Student: The target is a dinitrogenase iron-molybdenum cofactor biosynthesis domain-containing protein from Methanomassiliicoccales.

Target sequence: MEADKPRMTLDGYYHWISVNGERYEMDVIIHRDGSVTERFEELSIPYKYGFHIPLSEAELDFLKQEKPKKVIIGCGYKGMMDLTLGAKEFMKSFDYVAKTTQDAIQIINEGKEQDFVAIMHVKC

Starting minibinder: GEIKYVIENGVIKAKGKPIKLSLKKLKELKKDPKKRRLLAEVYGSEITEKEFKKIIEKAVKEAGLKAKVKIEKHPAYLKAIIEKEN

A model of the two together, with the target as the first chain:
């Protein structure tokens, strides 16, 4: 019984996400225990192309320490955050989905899996 | 033993692990009146709560920021809550 955290209620729109009523105006990580920290996208800056900072494998090592049953990736409200090739290779060891951030919010709110880590991009 | 840390490309590292925080992020917090806090973390058992707090407090001072620093212990990581005082 790895996840006894309360069921979560998320909401969001371009530029922000709310987690259990608390508003965040930047990309976030929702940890296995439900706690929220800010995504540290600076680890992915070396993989930047144009104006786009992708989700790279440099940001993902923490998943091997948390070992969630599922990883939920919100790729922005327009789905424009890419995973690098290295990130896709890294994620082969996990059961994950990468969706628009609104779809990721809906997946979390449906609550079918409570043992997850989420990485949520709140821009495009 | 006392933990050693370095800043590489603006990223604070201790014992080879990134403290997911940068001086740039702290200076952005200082400059932006709408931002009131930063939420950062570090993974691994090698860094104690006291060591993490000291590292964050040093970075806060280096950025010229007046902030309170609180550390939360979580199963796999330590969370830092950095709240601007004014």
């Amino acid at each position: 019984m790895e996840a006894d955290k309360p069921r979560m209620t998320l909401d969001g729109y371009y530029h922000w996400i709310s987690v259990n009523g608390e508003r965040y105006e930047m990309d976030v990580i929702i940890h296995r225990d439900g706690s929220v920290t800010e995504r540290f996208e600076e680890l992915s800056i070396p993989y930047k192309y144009g104006f786009h900072i992708p989700l790279s494998e440099a940001e993902l090592d923490f998943l091997k320490q948390e070992k969630p049953k599922k990883v939920i990736i919100g790729c922005g409200y327009k789905g424009m955050m890419d995973l690098t090739l290295g990130a896709k290779e890294f994620m082969k060891s996990f059961d994950y989905v990468a969706k628009t951030t609104q779809d990721a919010i809906q997946i979390i709110n449906e609550g079918k899996e409570q043992d997850f880590v989420a990485i949520m991009h709140v821009k495009c | 033993g006392e933990i050693k840390y370095v800043i590489e490309n603006g990223v604070i590292k201790a014992k080879g692990k990134p403290i997911k925080l940068s001086l740039k992020k702290l200076k952005e917090l200082k400059k932006d009146p709408k931002k009131r806090r930063l939420l950062a973390e570090v993974y691994g058992s090698e860094i104690t709560e006291k060591e993490f707090k000291k590292i964050i407090e040093k970075a806060v001072k280096e950025a010229g920021l007046k902030a309170k620093v609180k550390i939360e212990k979580h199963p796999a990581y330590l969370k830092a809550i950095i709240e601007k005082e004014n």

All structures and binding effects here are computed rather than measured.

Evaluate the binder edits Leu21→Ala/Lys79→Glu: is predicted binding better, worse or equivalent?

Tutor: Far worse, with no reliable docking predicted. Loop residue Leu21 grazes the target's Phe40, while strand residue Lys79 hydrogen-bonds to its Ser35 and Val36 backbone and rests against Thr37. Glutamate cannot donate those bonds, but either edit could be responsible.

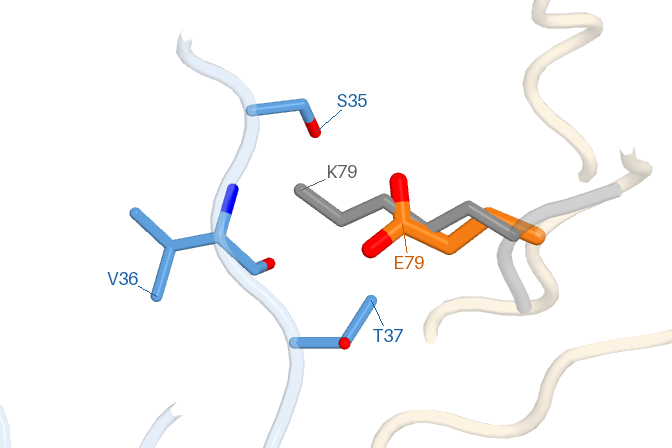
Lys79→Glu, overlaid on the earlier pose by target Ser35, Val36 and Thr37, with the old side chain gray, the new one orange and target residues blue. Dashes in these pictures mark polar contacts in a single prediction; the text follows the consensus of the predictions, so the two can differ.

Student: Does Lys25→Arg impair predicted binding?

Tutor: No, it improves it. In the binder's first helix, lysine only leans on the target's Glu42. Arginine forms salt bridges with target Glu38 and Glu42, hydrogen-bonds to the Arg39 backbone and lies against Phe40. Its broad, charged tip probably bridges more partners, outweighing a backbone bond lost at binder Leu39. This becomes the working design.

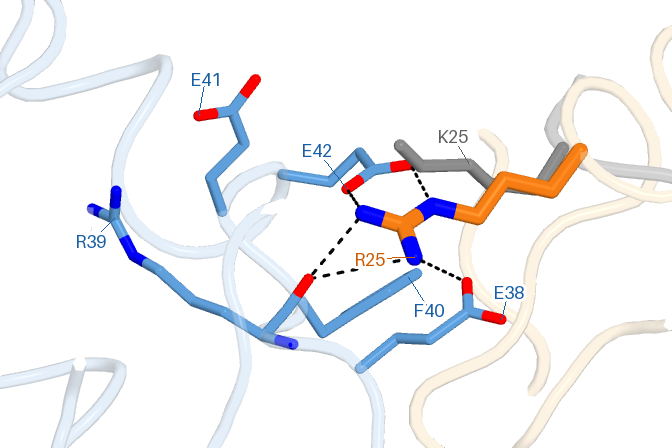
Lys25→Arg beside target residues Glu38 through Glu42.

Student: Is the target expected to be bound less tightly after Lys20→Pro/Lys79→Arg?

Tutor: Yes, far less, and the model finds no convincing placement. Binder Lys20 lies against target Phe40, and proline could distort its loop. Arginine keeps the charge at 79 but may fit poorly by target Val36 and Thr37. The two effects cannot be separated.

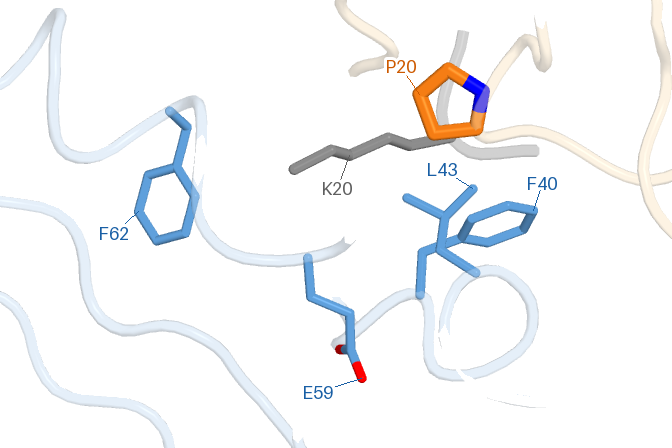
Lys20→Pro with target Phe40, Leu43, Glu59 and Phe62.

Student: Does Pro18→Ile make the binder stick better in the model?

Tutor: Yes, predicted binding is much stronger. The proline has no consistent partner, whereas isoleucine brushes the target's Leu43. That hydrophobic touch seems small for such a gain, so freeing the loop from proline may also matter. Ile18 joins the working design.

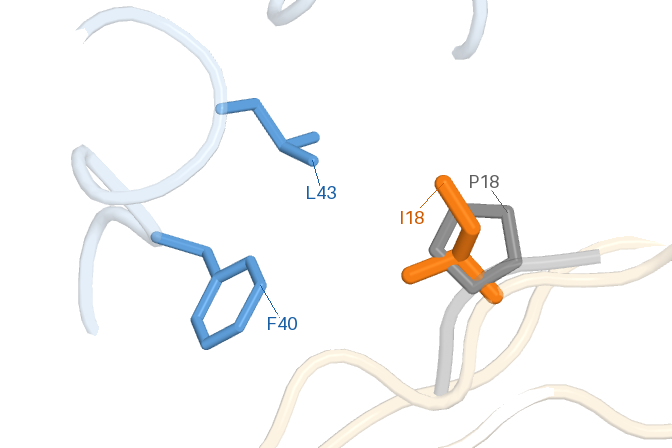
Pro18→Ile near target Phe40 and Leu43.

Student: Determine whether the Arg25→Lys/Leu38→Met mutant retains, exceeds or falls short of the working design's predicted binding.

Tutor: It falls short. Lysine gives up arginine's salt bridges and backbone bond, only skimming target Glu41 and Glu42. Methionine, like leucine, hardly reaches target Glu38. Position 25 is the likelier cause, though this pair cannot prove it.

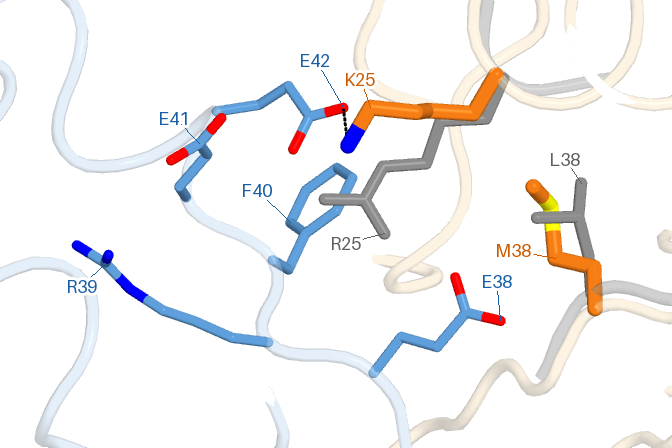
Arg25→Lys/Leu38→Met beside target residues Glu38 through Glu42.

Student: How does the model rate Leu21→Trp/Lys79→His: better, worse or equivalent?

Tutor: Far worse, without a dependable bound arrangement. Tryptophan adds bulk near target Phe40, and histidine may be too short to reach the target's Val36 backbone. Every mutant at 79 so far carries a second edit, so Lys79's own importance is unsettled.

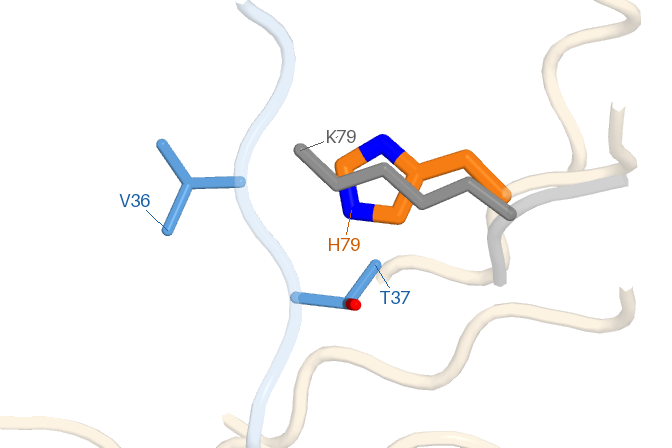
Lys79→His, overlaid on the earlier pose by target Val36 and Thr37.

Student: Does Arg25→Lys alone impair predicted binding?

Tutor: Yes, severely. Lysine keeps a salt bridge to target Glu42 but loses Glu38, the Arg39 backbone and Phe40. Positive charge alone is apparently not enough.

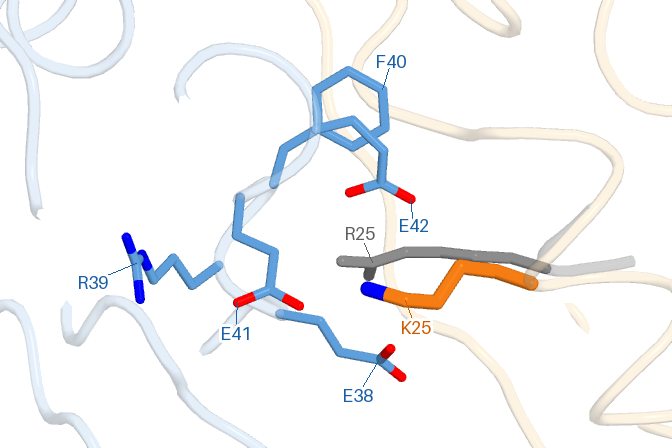
Arg25→Lys with target residues Glu38 through Glu42.

Student: Will the modelled grip be looser after the binder's Glu41→Gln?

Tutor: Yes, much looser. This strand glutamate hydrogen-bonds to target His31 and Thr37, and glutamine keeps only Thr37. Binder Arg25 also loses its backbone bond and packing, so removing the charge may shift the whole binder.

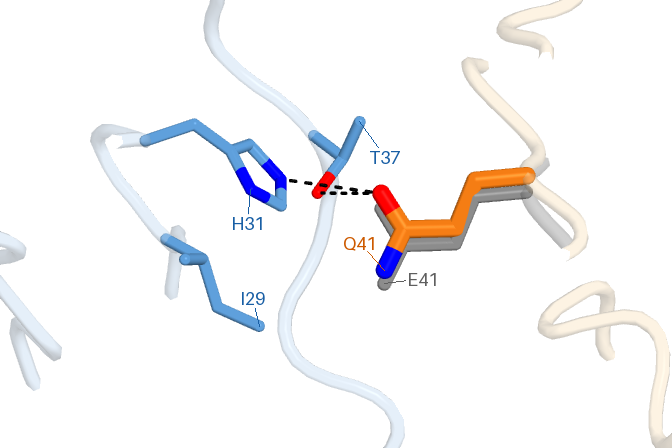
Glu41→Gln with target Ile29, His31 and Thr37.

Student: Does Tyr77→Phe improve predicted binding?

Tutor: No, it stays roughly level. The strand's ring still rests on target His31, trading the Ser35 hydrogen bond and Thr37 contact for packing on Glu66. The hydroxyl looks dispensable, as does binder Glu41's bond to His31, which also disappears. The working design keeps tyrosine.

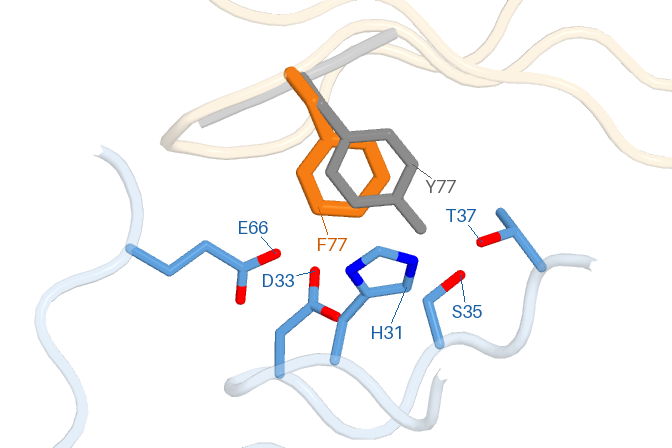
Tyr77→Phe among target His31, Asp33, Ser35, Thr37 and Glu66.

Student: Does Leu39→Pro retain, exceed or fall short of the working design's computed binding?

Tutor: It falls far short. Leucine sits against target Thr37 and Glu38, and its backbone hydrogen-bonds to Glu38. Proline keeps only a faint contact there. It has no backbone NH and suits strands poorly, which probably explains the loss.

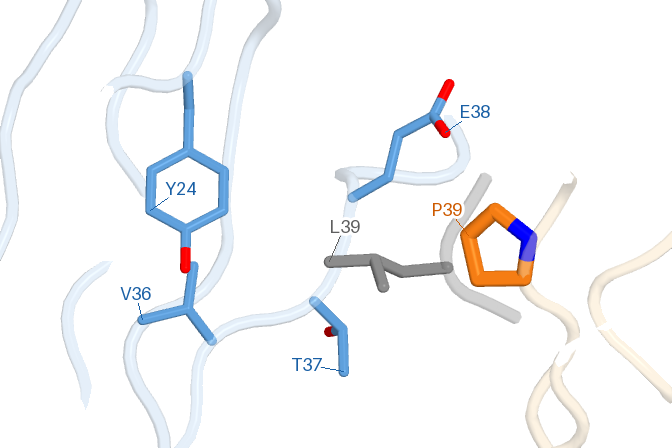
Leu39→Pro with target Tyr24, Val36, Thr37 and Glu38.

Student: Evaluate Leu38→Arg/Tyr77→His: a better, worse or equivalent predicted binder?

Tutor: A much worse one. Arginine gains a salt bridge to target Glu38, but histidine only grazes target His31 and Ser35, where tyrosine sits snugly. Since phenylalanine is tolerated, 77 may need a larger, more hydrophobic ring, although arginine could share the blame.

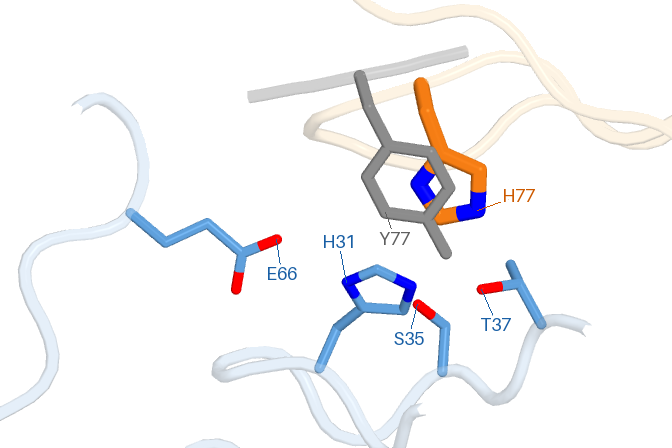
Tyr77→His with target His31, Ser35, Thr37 and Glu66.

Student: Does Leu39→Asn/His74→Arg weaken binding in the model?

Tutor: No, it strengthens it. Asparagine preserves leucine's packing and backbone bond while adding a hydrogen bond to target Glu38. At strand position 74, a hydrogen bond to target Asp33 becomes a salt bridge. Both suit acidic partners, though neither can be credited alone. Binder Arg25 loses its bridge to Glu38, and binder Glu41 its bond to His31. Both edits enter the working design.

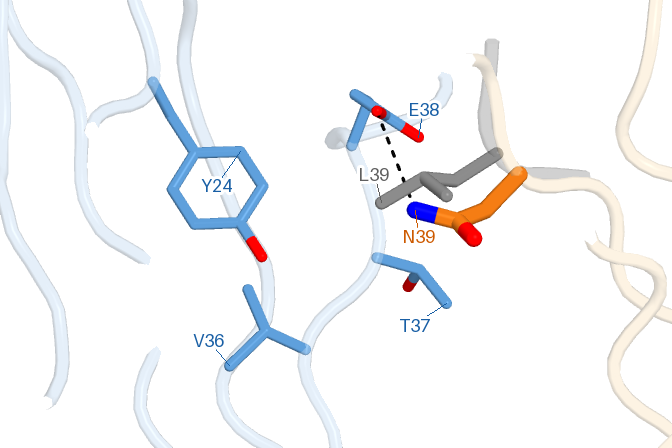
Leu39→Asn with target Tyr24, Val36, Thr37 and Glu38.

Student: Is binding predicted to be less tight after Ile19→Ser?

Tutor: Yes, far less. Isoleucine only brushes target Phe40, and serine has no lasting contact. Binder Asn39 and Tyr77 lose contacts too, so the hydrophobic side chain may support the loop and the binder's overall seating.

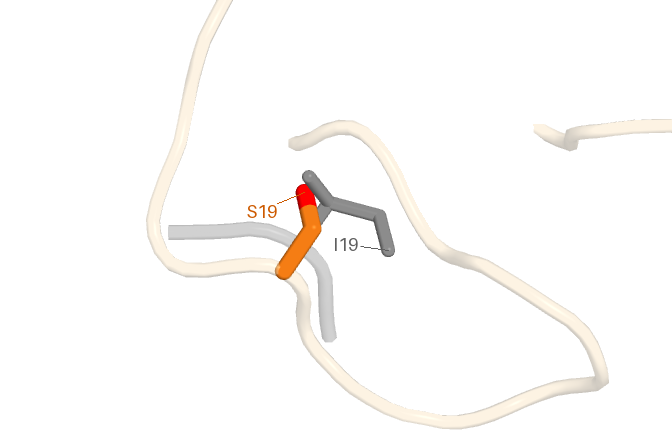
Ile19→Ser, with no target residue close enough to be drawn.

Student: Is Glu41→Tyr expected to make the binder stick better?

Tutor: No, worse. Tyrosine swaps the hydrogen bond to target Thr37 for one to the Glu38 backbone and packs against both residues. Despite added packing elsewhere, binder Asn39 loses its backbone bond and binder Arg37 its salt bridge to target Glu22. The neutral ring seems to reseat the strand.

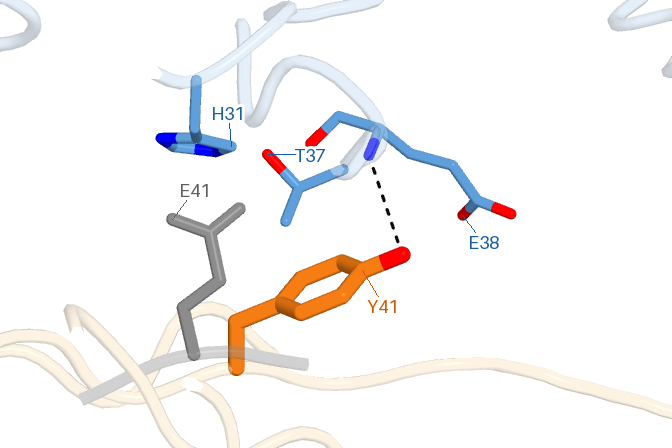
Glu41→Tyr with target His31, Thr37 and Glu38.

Student: Determine whether Lys20→Ser/Glu41→Gln matches, exceeds or falls short of the working design's predicted binding.

Tutor: It falls far short. Serine still meets target Phe40 and glutamine still bonds to Thr37, so their direct contacts do not explain it, though binder Tyr77 shifts from target Ser35 to Asp33. Glutamine alone is already costly, which points again to the missing charge.

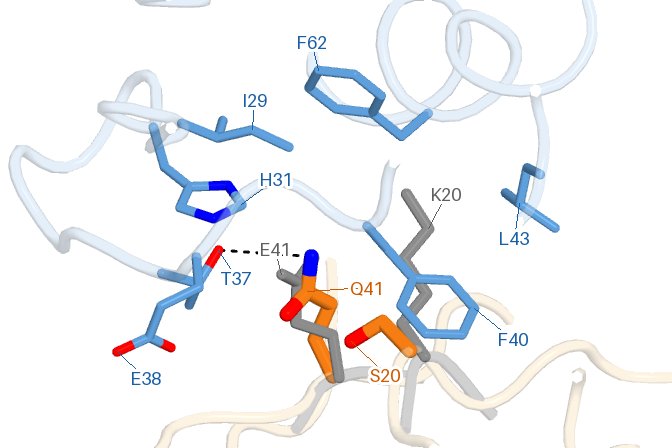
Lys20→Ser/Glu41→Gln with target Ile29, His31, Thr37, Glu38, Phe40, Leu43 and Phe62.

Student: Is Arg25→Val better, worse or equivalent in the prediction?

Tutor: Far worse, and no trustworthy complex emerges. Short, uncharged valine presumably cannot replace arginine's links to the target's Arg39 backbone, Phe40 and Glu42.

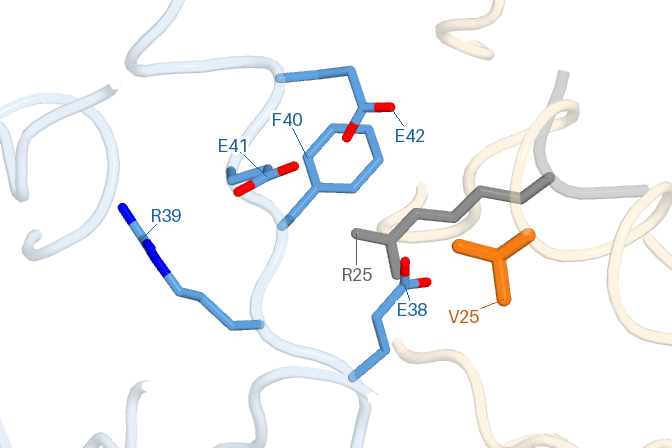
Arg25→Val beside target residues Glu38 through Glu42.

Student: Does Tyr43→Val impair computed binding?

Tutor: Yes, greatly. This loop tyrosine hydrogen-bonds to target His31 and Glu66 and nestles against Phe62, Gln65 and Glu66. Valine keeps only the Phe62 and Gln65 packing. The site seems to reward a long ring with a polar tip.

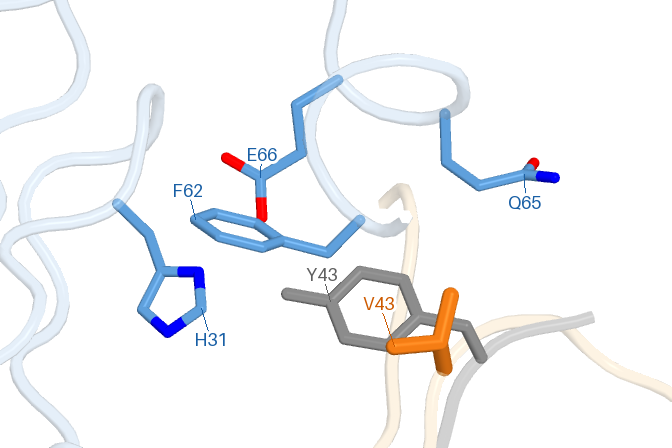
Tyr43→Val with target His31, Phe62, Gln65 and Glu66.

Student: Will the target be held less tightly in the model after Arg37→Ile?

Tutor: No, about equally. The strand loses its salt bridge to target Glu22, and isoleucine just skims target Glu38, suggesting that the bridge contributes little. The working design keeps arginine.

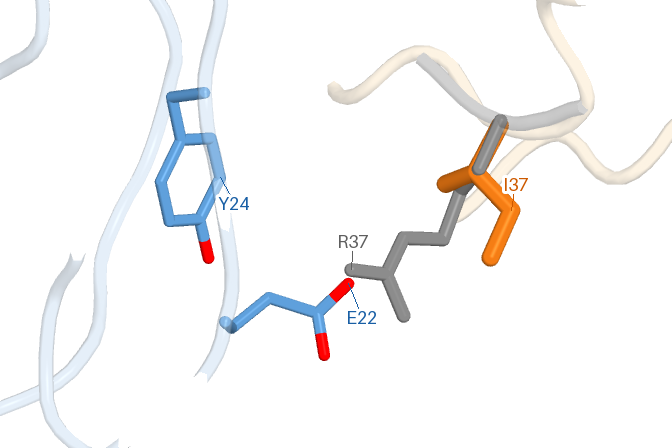
Arg37→Ile near target Glu22 and Tyr24.

Student: Which design is best overall, and what does this target want?

Tutor: The best carries Pro18→Ile/Lys25→Arg/Leu39→Asn/His74→Arg. It is predicted to bind far better than the start, with a confidently modelled interface.

Final sequence: GEIKYVIENGVIKAKGKIIKLSLKRLKELKKDPKKRRLNAEVYGSEITEKEFKKIIEKAVKEAGLKAKVKIEKRPAYLKAIIEKEN

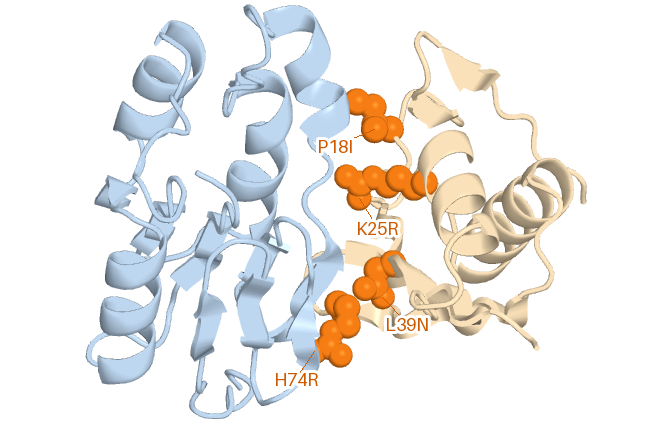
The final complex, with the target pale blue, the binder pale orange and side chains that differ from the start as orange spheres.

The predictions favor arginine at binder position 25, spanning the target's Arg39 backbone, Phe40 and Glu42, and hydrophobic residues at 18 and 19, near target Leu43 and Phe40. They favor glutamate at 41 against target Thr37, tyrosine at 43 between target His31 and Glu66, and tyrosine or phenylalanine at 77 on target His31. Binder Asn39 and Arg74 are favored as a pair, facing target Glu38 and Asp33. Keeping binder Lys20, Leu21 and Lys79 is prudent, though none is tested alone, while 37 tolerates isoleucine. The predictions argue against proline at 18 or 39, lysine or valine at 25, glutamine or tyrosine at 41, and small side chains at 19 or 43.